Designing a minibinder against the RelE toxin

The target is RelE from an unclassified Spirochaetota bacterium, the toxin of a toxin-antitoxin addiction module. The sequence used may represent a single domain.

Target sequence: MMYHIEIENRCLKELKRLDKKILRKAVDIIENQIALDPYNAKHLTGPYKGMYSYRYGDYRIIYEIIEKRITIIVLRIGHRKNVYDGL

Starting binder, 94 residues: ALVRVQDRDGNYVDVVVESGDAKAVLFRAWGSVRIIISDPETGEVYLDVRVSHRPEEETERTFRIDNGDRATVTVWQVDADTPPTFVDIEIVNQ

This is the structural model for those sequences.
């Protein structure tokens, strides 16, 4: 099953600031990994329970799954050191 | 409001954007997208337009929609060769 991809405004701004190589990889991951198998990533715990983290290199893509609408909400993208700030 | 982003083949994605808010979708379309904004409860169409874009360029268009709000549609893609198209819809009160 293929999920639709919504991107929160903060995440869109983060995507626009990425180096193009990192951005292309992120988009490939969102379309070809996350959208097809969204539960195959780290399910976060504690204050981030209900969110998922997909890791590639030093970067993370943080998202939620809205099963009712078959939709992935991409919340954040960024370097592992700061992607959780302000979640 | 219900926003439909549609390609020339009739494939589409729907996203709900409330007044005062903005959402983006990842939607692959070559050259242009059709944007249909409607009332999610009644189906009344507020806007039905086509927004063209060029590779490596960001295209922003602002429309007055029939419910009195304004919609700003921004379309951009990463590069010319393998574009995912990002479509951002912002709806502003008034």
């Amino acid at each position: 099953m293929m999920y639709h991809i919504e991107i929160e405004n903060r995440c869109l701004k983060e995507l626009k600031r990425l180096d193009k190589k990192i951005l292309r990889k992120a988009v490939d991951i969102i379309e070809n990994q996350i959208a097809l198998d969204p539960y195959n990533a780290k399910h976060l715990t504690g204050p981030y329970k209900g969110m998922y983290s997909y890791r590639y290199g030093d970067y993370r893509i943080i998202y939620e799954i809205i099963e009712k609408r078959i939709t992935i909400i991409v919340l954040r993208i960024g370097h592992r050191k700061n992607v959780y700030d302000g979640l | 409001a219900l926003v439909r982003v549609q390609d020339r083949d009739g494939n589409y994605v729907d996203v709900v954007v409330e007044s005062g808010d903005a959402k983006a979708v990842l939607f692959r379309a070559w050259g242009s997208v059709r944007i249909i904004i409607s009332d999610p409860e009644t189906g009344e169409v507020y806007l039905d337009v086509r927004v063209s874009h060029r590779p490596e360029e960001e295209t922003e268009r602002t429309f007055r929609i029939d419910n009195g709000d304004r919609a700003t549609v921004t379309v951009w893609q990463v590069d010319a060769d393998t574009p995912p198209t990002f479509v951002d819809i912002e709806i502003v009160n008034q």

The site combines a target strand, H4 to I7, with a helical surface. That surface offers hydrophobic L12, L15, L23, V27 and I30 alongside polar N9 and charged K16, K20, R24 and E31. The binder's third strand pairs with the target strand, while its later strands and loops cover the helices.

All structures and changes in binding here come from computation, not measurement. Each variant is built on and compared with the template, the best design so far. Mutated positions always belong to the binder.

1. The variant with A to M at position 24, modelled with the target, is seemingly a far weaker binder. Binder A24 lies in strand 3 and shares a backbone hydrogen bond with target I7. With methionine, no reliable binding arrangement emerges. A long side chain may not fit where the two backbones meet.

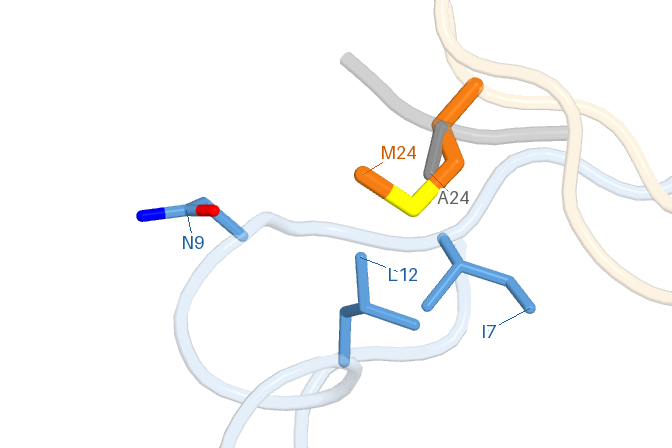
A to M at position 24 near target I7, N9 and L12, with the old side chain gray, the new one orange and target residues blue. Dashes in these pictures mark polar contacts in a single prediction; some don't hold up in repeat predictions, and the text doesn't count them.

2. Computationally, the binder carrying A to Q at position 24 compares very unfavorably with the template. Again its placement is uncertain, so the pairing with target I7 cannot be confirmed. Polar glutamine fares like greasy methionine, which suggests that size is the problem.

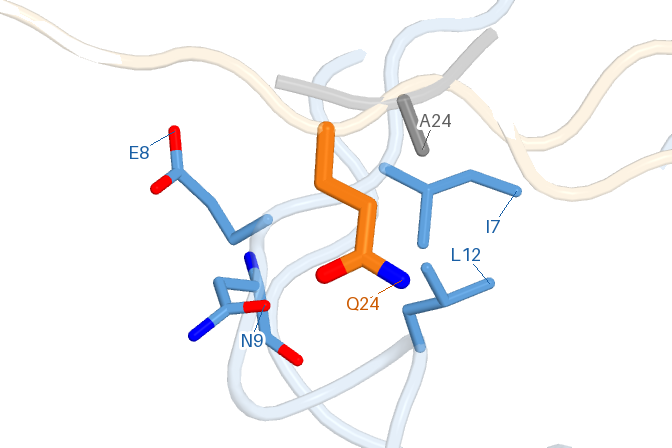
A to Q at position 24, overlaid on the template's pose, with target I7, E8, N9 and L12.

3. Following E to L at position 58, the target is predicted to be bound less well. This loop glutamate forms a salt bridge with target K16. Leucine cannot do so, and the complex is no longer modelled with confidence. A hydrophobic group may be ill suited to this charged spot.

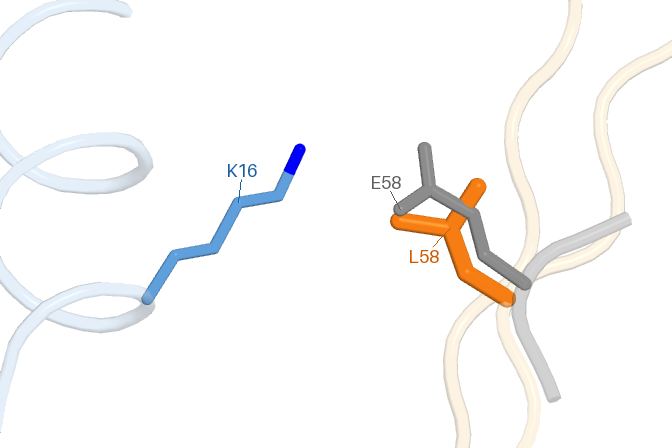
E to L at position 58, with target K16.

4. The variant with L to H at position 26, R to E at position 28 and F to Y at position 86 is modelled as a far weaker binder, with no dependable placement. In the template, L26 pairs with the backbone of target I5 and touches I5, V27 and E31. R28 forms a salt bridge with target E31, and F86 rests against target I7, L12, L15 and V27. Adding polar groups to this hydrophobic patch could be costly, as could putting an acid opposite E31, but the effects cannot be separated.

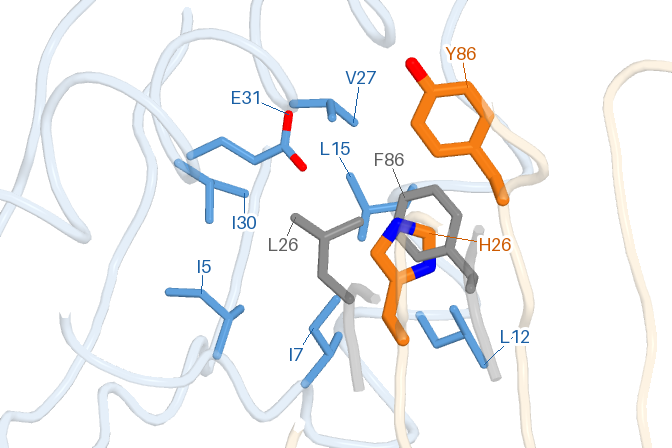
L to H at position 26 and F to Y at position 86, overlaid on the template's pose, with target I5, I7, L12, L15, V27, I30 and E31.

5. Computationally, the binder carrying E to K at position 58 compares very favorably with the template. The salt bridge to target K16 disappears, and the lysine finds no lasting partner. Elsewhere, binder A22 meets target N9, binder K23 forms a salt bridge with target E8, and binder L26 reaches target I7. Meanwhile L26 leaves target E31, and W76 and F86 leave target L12. The binder may settle differently, but the contacts at 58 do not explain the gain. This variant becomes the template.

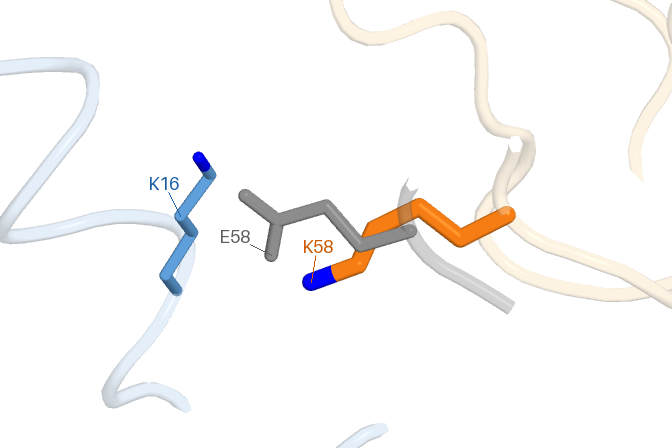
E to K at position 58, with target K16.

6. Following V to F at position 78, predicted binding is far worse. This loop valine touches target L23 and R24, and phenylalanine extends to V27 as well. However, binder T82 and P84 both lose contact with V27. In this template, the ring may displace its neighbors from a surface they already cover.

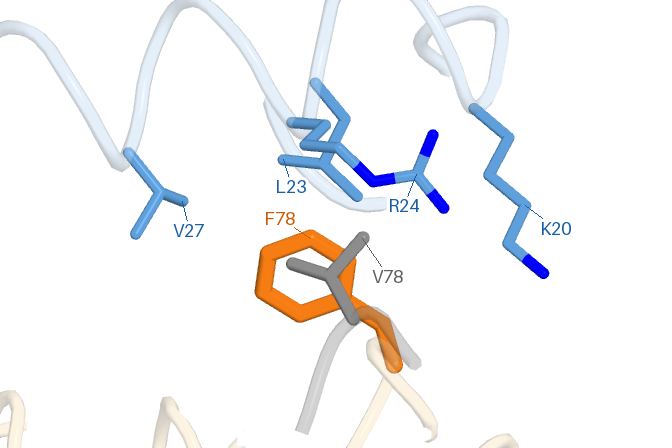
V to F at position 78, with target K20, L23, R24 and V27.

7. The variant with V to R at position 25, V to Q at position 78 and D to Q at position 79 appears in the model to be a far weaker binder. Originally, V25 grazes target I5 and E6, V78 touches target L23 and R24, and D79 forms a salt bridge with R24. The variant has no trustworthy binding geometry. Losing hydrophobic cover, losing a charge pair or disturbing strand 3 could each contribute.

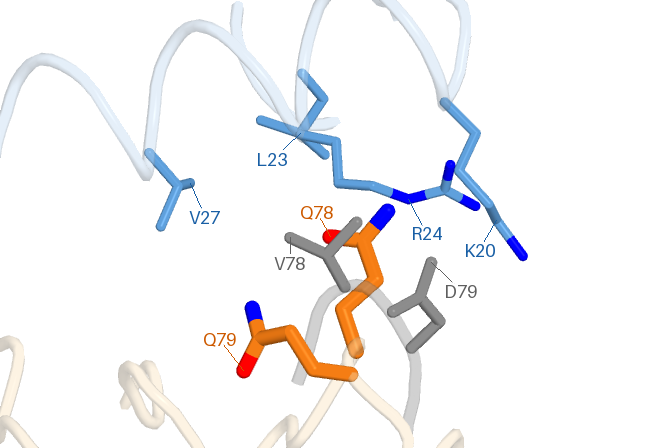
V to Q at position 78 and D to Q at position 79, overlaid on the template's pose, with target K20, L23, R24 and V27.

8. Computationally, the binder carrying I to T at position 65 compares very poorly with the template. Neither side chain, in strand 6, keeps contact with the target. Yet the three contacts gained in variant 5 vanish, and binder K58 approaches the like-charged target K16, although F86 regains target L12. The effect is presumably indirect, perhaps through the binder's own packing.

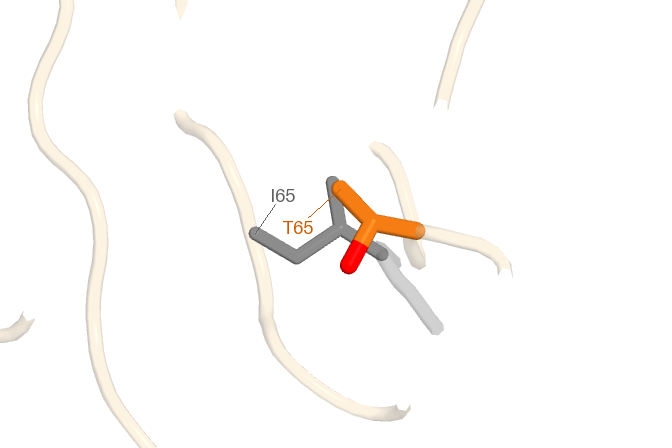
I to T at position 65, with no target residue near enough to draw.

9. Following P to S at position 84, the target is expected to be bound better. The proline in strand 8 leans on target V27 and E31, whereas serine hydrogen-bonds to E31. Binder L26 gains contact with target V27, I30 and E31, while binder A22, K23 and A24 lose target N9, E8 and L12, respectively. A small hydrogen-bond donor plausibly suits the glutamate and lets L26 settle in. This variant becomes the template.

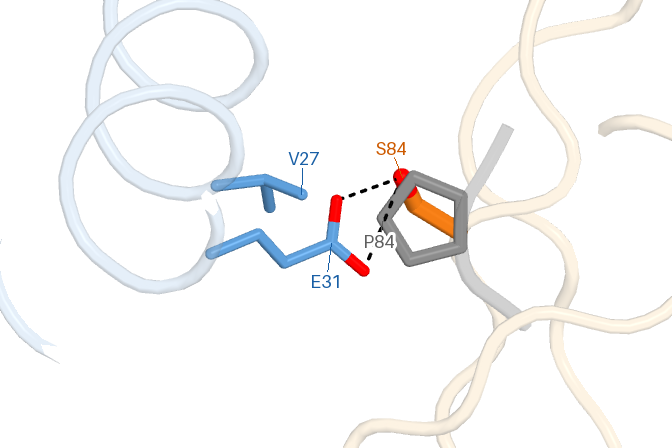
P to S at position 84, with target V27 and E31.

10. The variant with F to D at position 86, modelled with the target, is seemingly a far weaker binder. The phenylalanine covers target I7, L12, L15 and V27, and with aspartate no convincing complex forms. A short, charged group probably leaves this hydrophobic patch unfilled and is costly to bury.

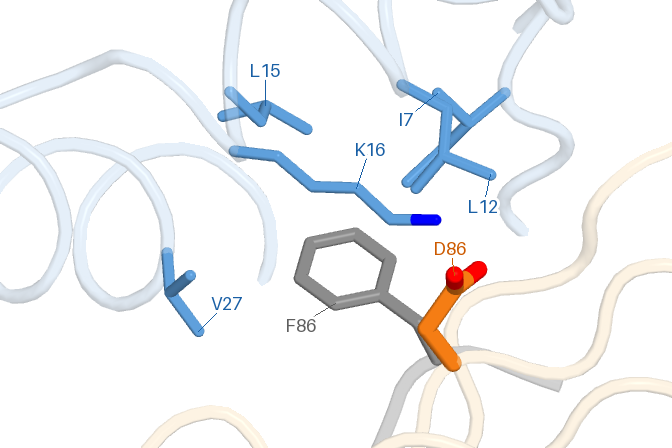
F to D at position 86, with target I7, L12, L15, K16 and V27.

11. Computationally, the binder carrying D to E at position 79 binds comparably to the template. Both acids lie against target R24 and form a salt bridge with it. The loop and the flexible arginine likely absorb the extra length. The template keeps D79.

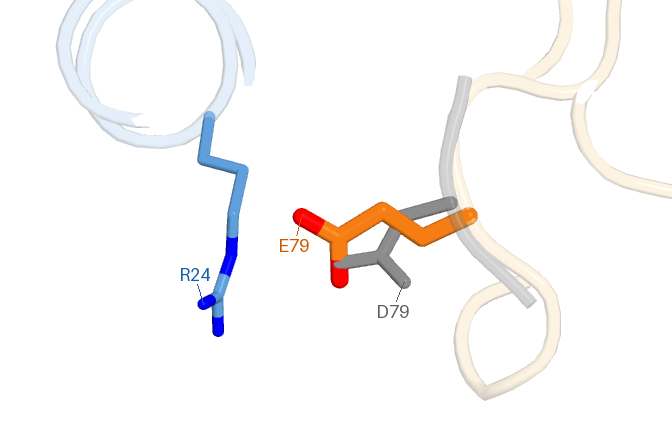
D to E at position 79, with target R24.

12. Following S to D at position 84, predicted binding is worse. Aspartate touches target V27 and E31, but replaces the hydrogen bond to E31 with a close approach of two negative charges. That repulsion seems to outweigh a new hydrogen bond from binder R28 to target N32 and a salt bridge from binder E56 to target R24.

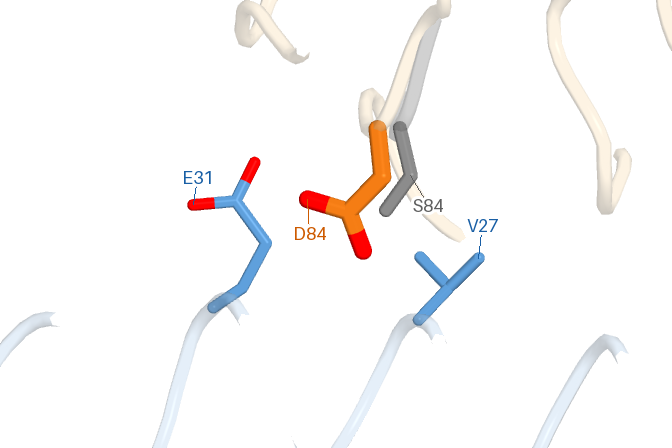
S to D at position 84, with target V27 and E31.

13. The variant with A to D at position 22 is, as modelled, seemingly no different as a binder. Alanine in strand 3 only brushes target N9, while aspartate hydrogen-bonds to it. Such a bond may merely replace one to water. The template keeps A22.

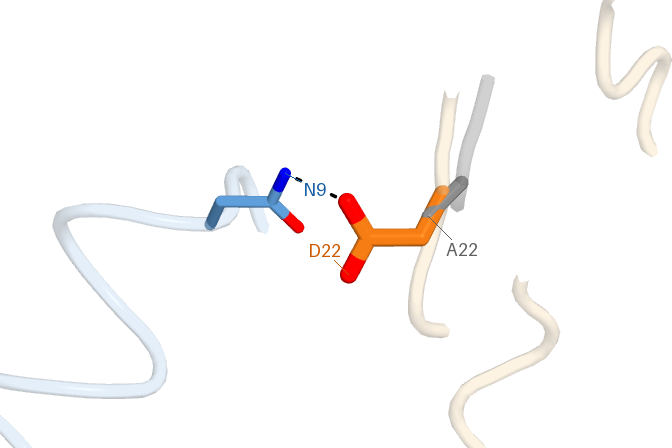
A to D at position 22, with target N9.

14. Computationally, the binder carrying V to Q at position 25 compares very unfavorably with the template. Valine lightly contacts target I5, E6 and I7. Glutamine retains only a slight touch on I5, and neighboring binder L26 loses I7. Valine favors strand structure, so its role may be to hold the pairing strand in shape.

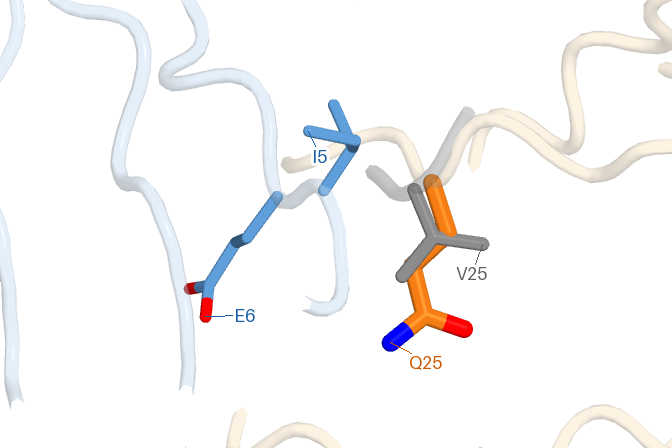
V to Q at position 25, with target I5 and E6.

15. Following V to N at position 16, K to E at position 58 and V to F at position 78, the target is predicted to be bound better. Position 16, in strand 2, has no persistent target contact either way. K58 only leans on target K16, whereas E58 restores the salt bridge. F78 spreads from target L23 to R24 and V27. Binder A24 also gains side-chain contact with target I7, and binder D79 reaches target K20. Two of these mutations run against variants 5 and 6, so context seems to matter; perhaps S84 leaves room for the ring that P84 did not. No single mutation can be credited, and all three enter the template.

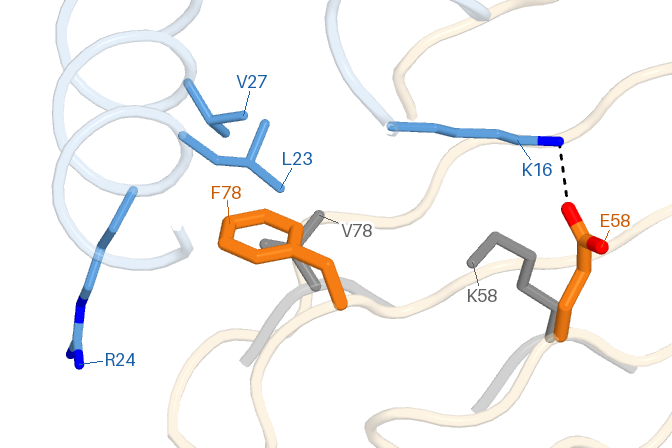
V to F at position 78 and K to E at position 58, with target K16, L23, R24 and V27.

16. The variant with D to Y at position 88 is modelled as binding about as well as the template. Both side chains, in strand 8, touch target L12. The ring finds no further partner, suggesting a tolerant edge position. D88 stays.

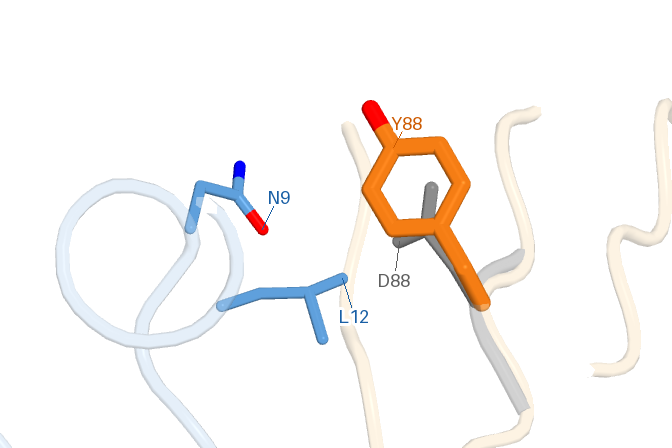
D to Y at position 88, with target N9 and L12.

17. Computationally, the binder carrying A to S at position 22 binds comparably to the template. Serine turns a glancing contact with target N9 into a hydrogen bond, while binder D79 loses some packing against target R24. As with aspartate, bonding to N9 brings no apparent gain, and A22 stays.

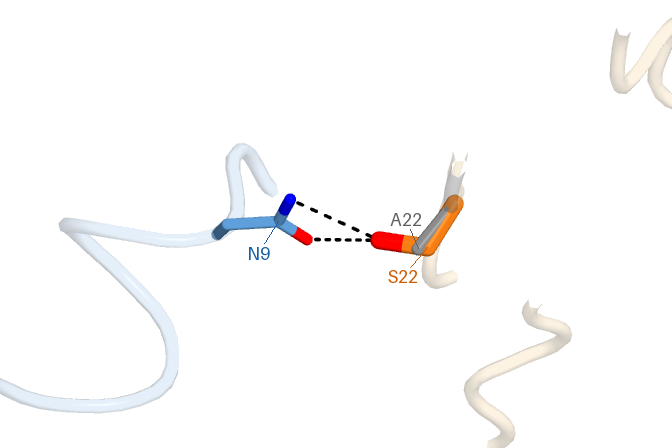
A to S at position 22, with target N9.

The best design overall is variant 15, which has a confidently modelled interface and is predicted to bind far better than the start. It differs by V to N at position 16, V to F at position 78 and P to S at position 84, with position 58 back at glutamate.

Final sequence: ALVRVQDRDGNYVDVNVESGDAKAVLFRAWGSVRIIISDPETGEVYLDVRVSHRPEEETERTFRIDNGDRATVTVWQFDADTPSTFVDIEIVNQ

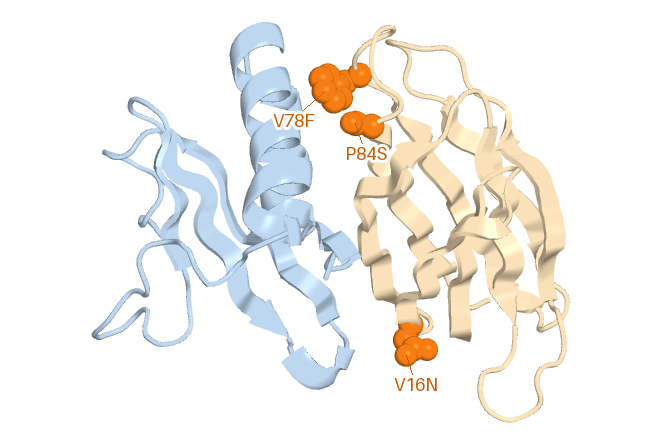
The final complex, with the target pale blue, the binder pale orange and side chains that differ from the start as orange spheres.

The predictions favor a binder whose strand pairs with target I5 and I7, with small alanine at 24, valine at 25 and leucine at 26. Beside it, binder F86 covers target I7, L12, L15 and V27. Binder W76, never varied, lies against target K16 and L23. A hydrophobic residue at 78 also covers L23, though phenylalanine is favored only in the company of other changes.

Around this core, the best model places acidic binder E56, E58 and D79 opposite target K16, K20 and R24, although lysine at 58 also does well in one setting. Target E31 is met by binder R28 and a small hydrogen-bond donor at 84. Positions 22 and 88 tolerate the changes tried, and 79 accepts either acid. The predictions disfavor long side chains at 24, glutamine at 25, leucine at 58, aspartate at 84 or 86, and threonine in place of I65, even though that residue lies away from the interface.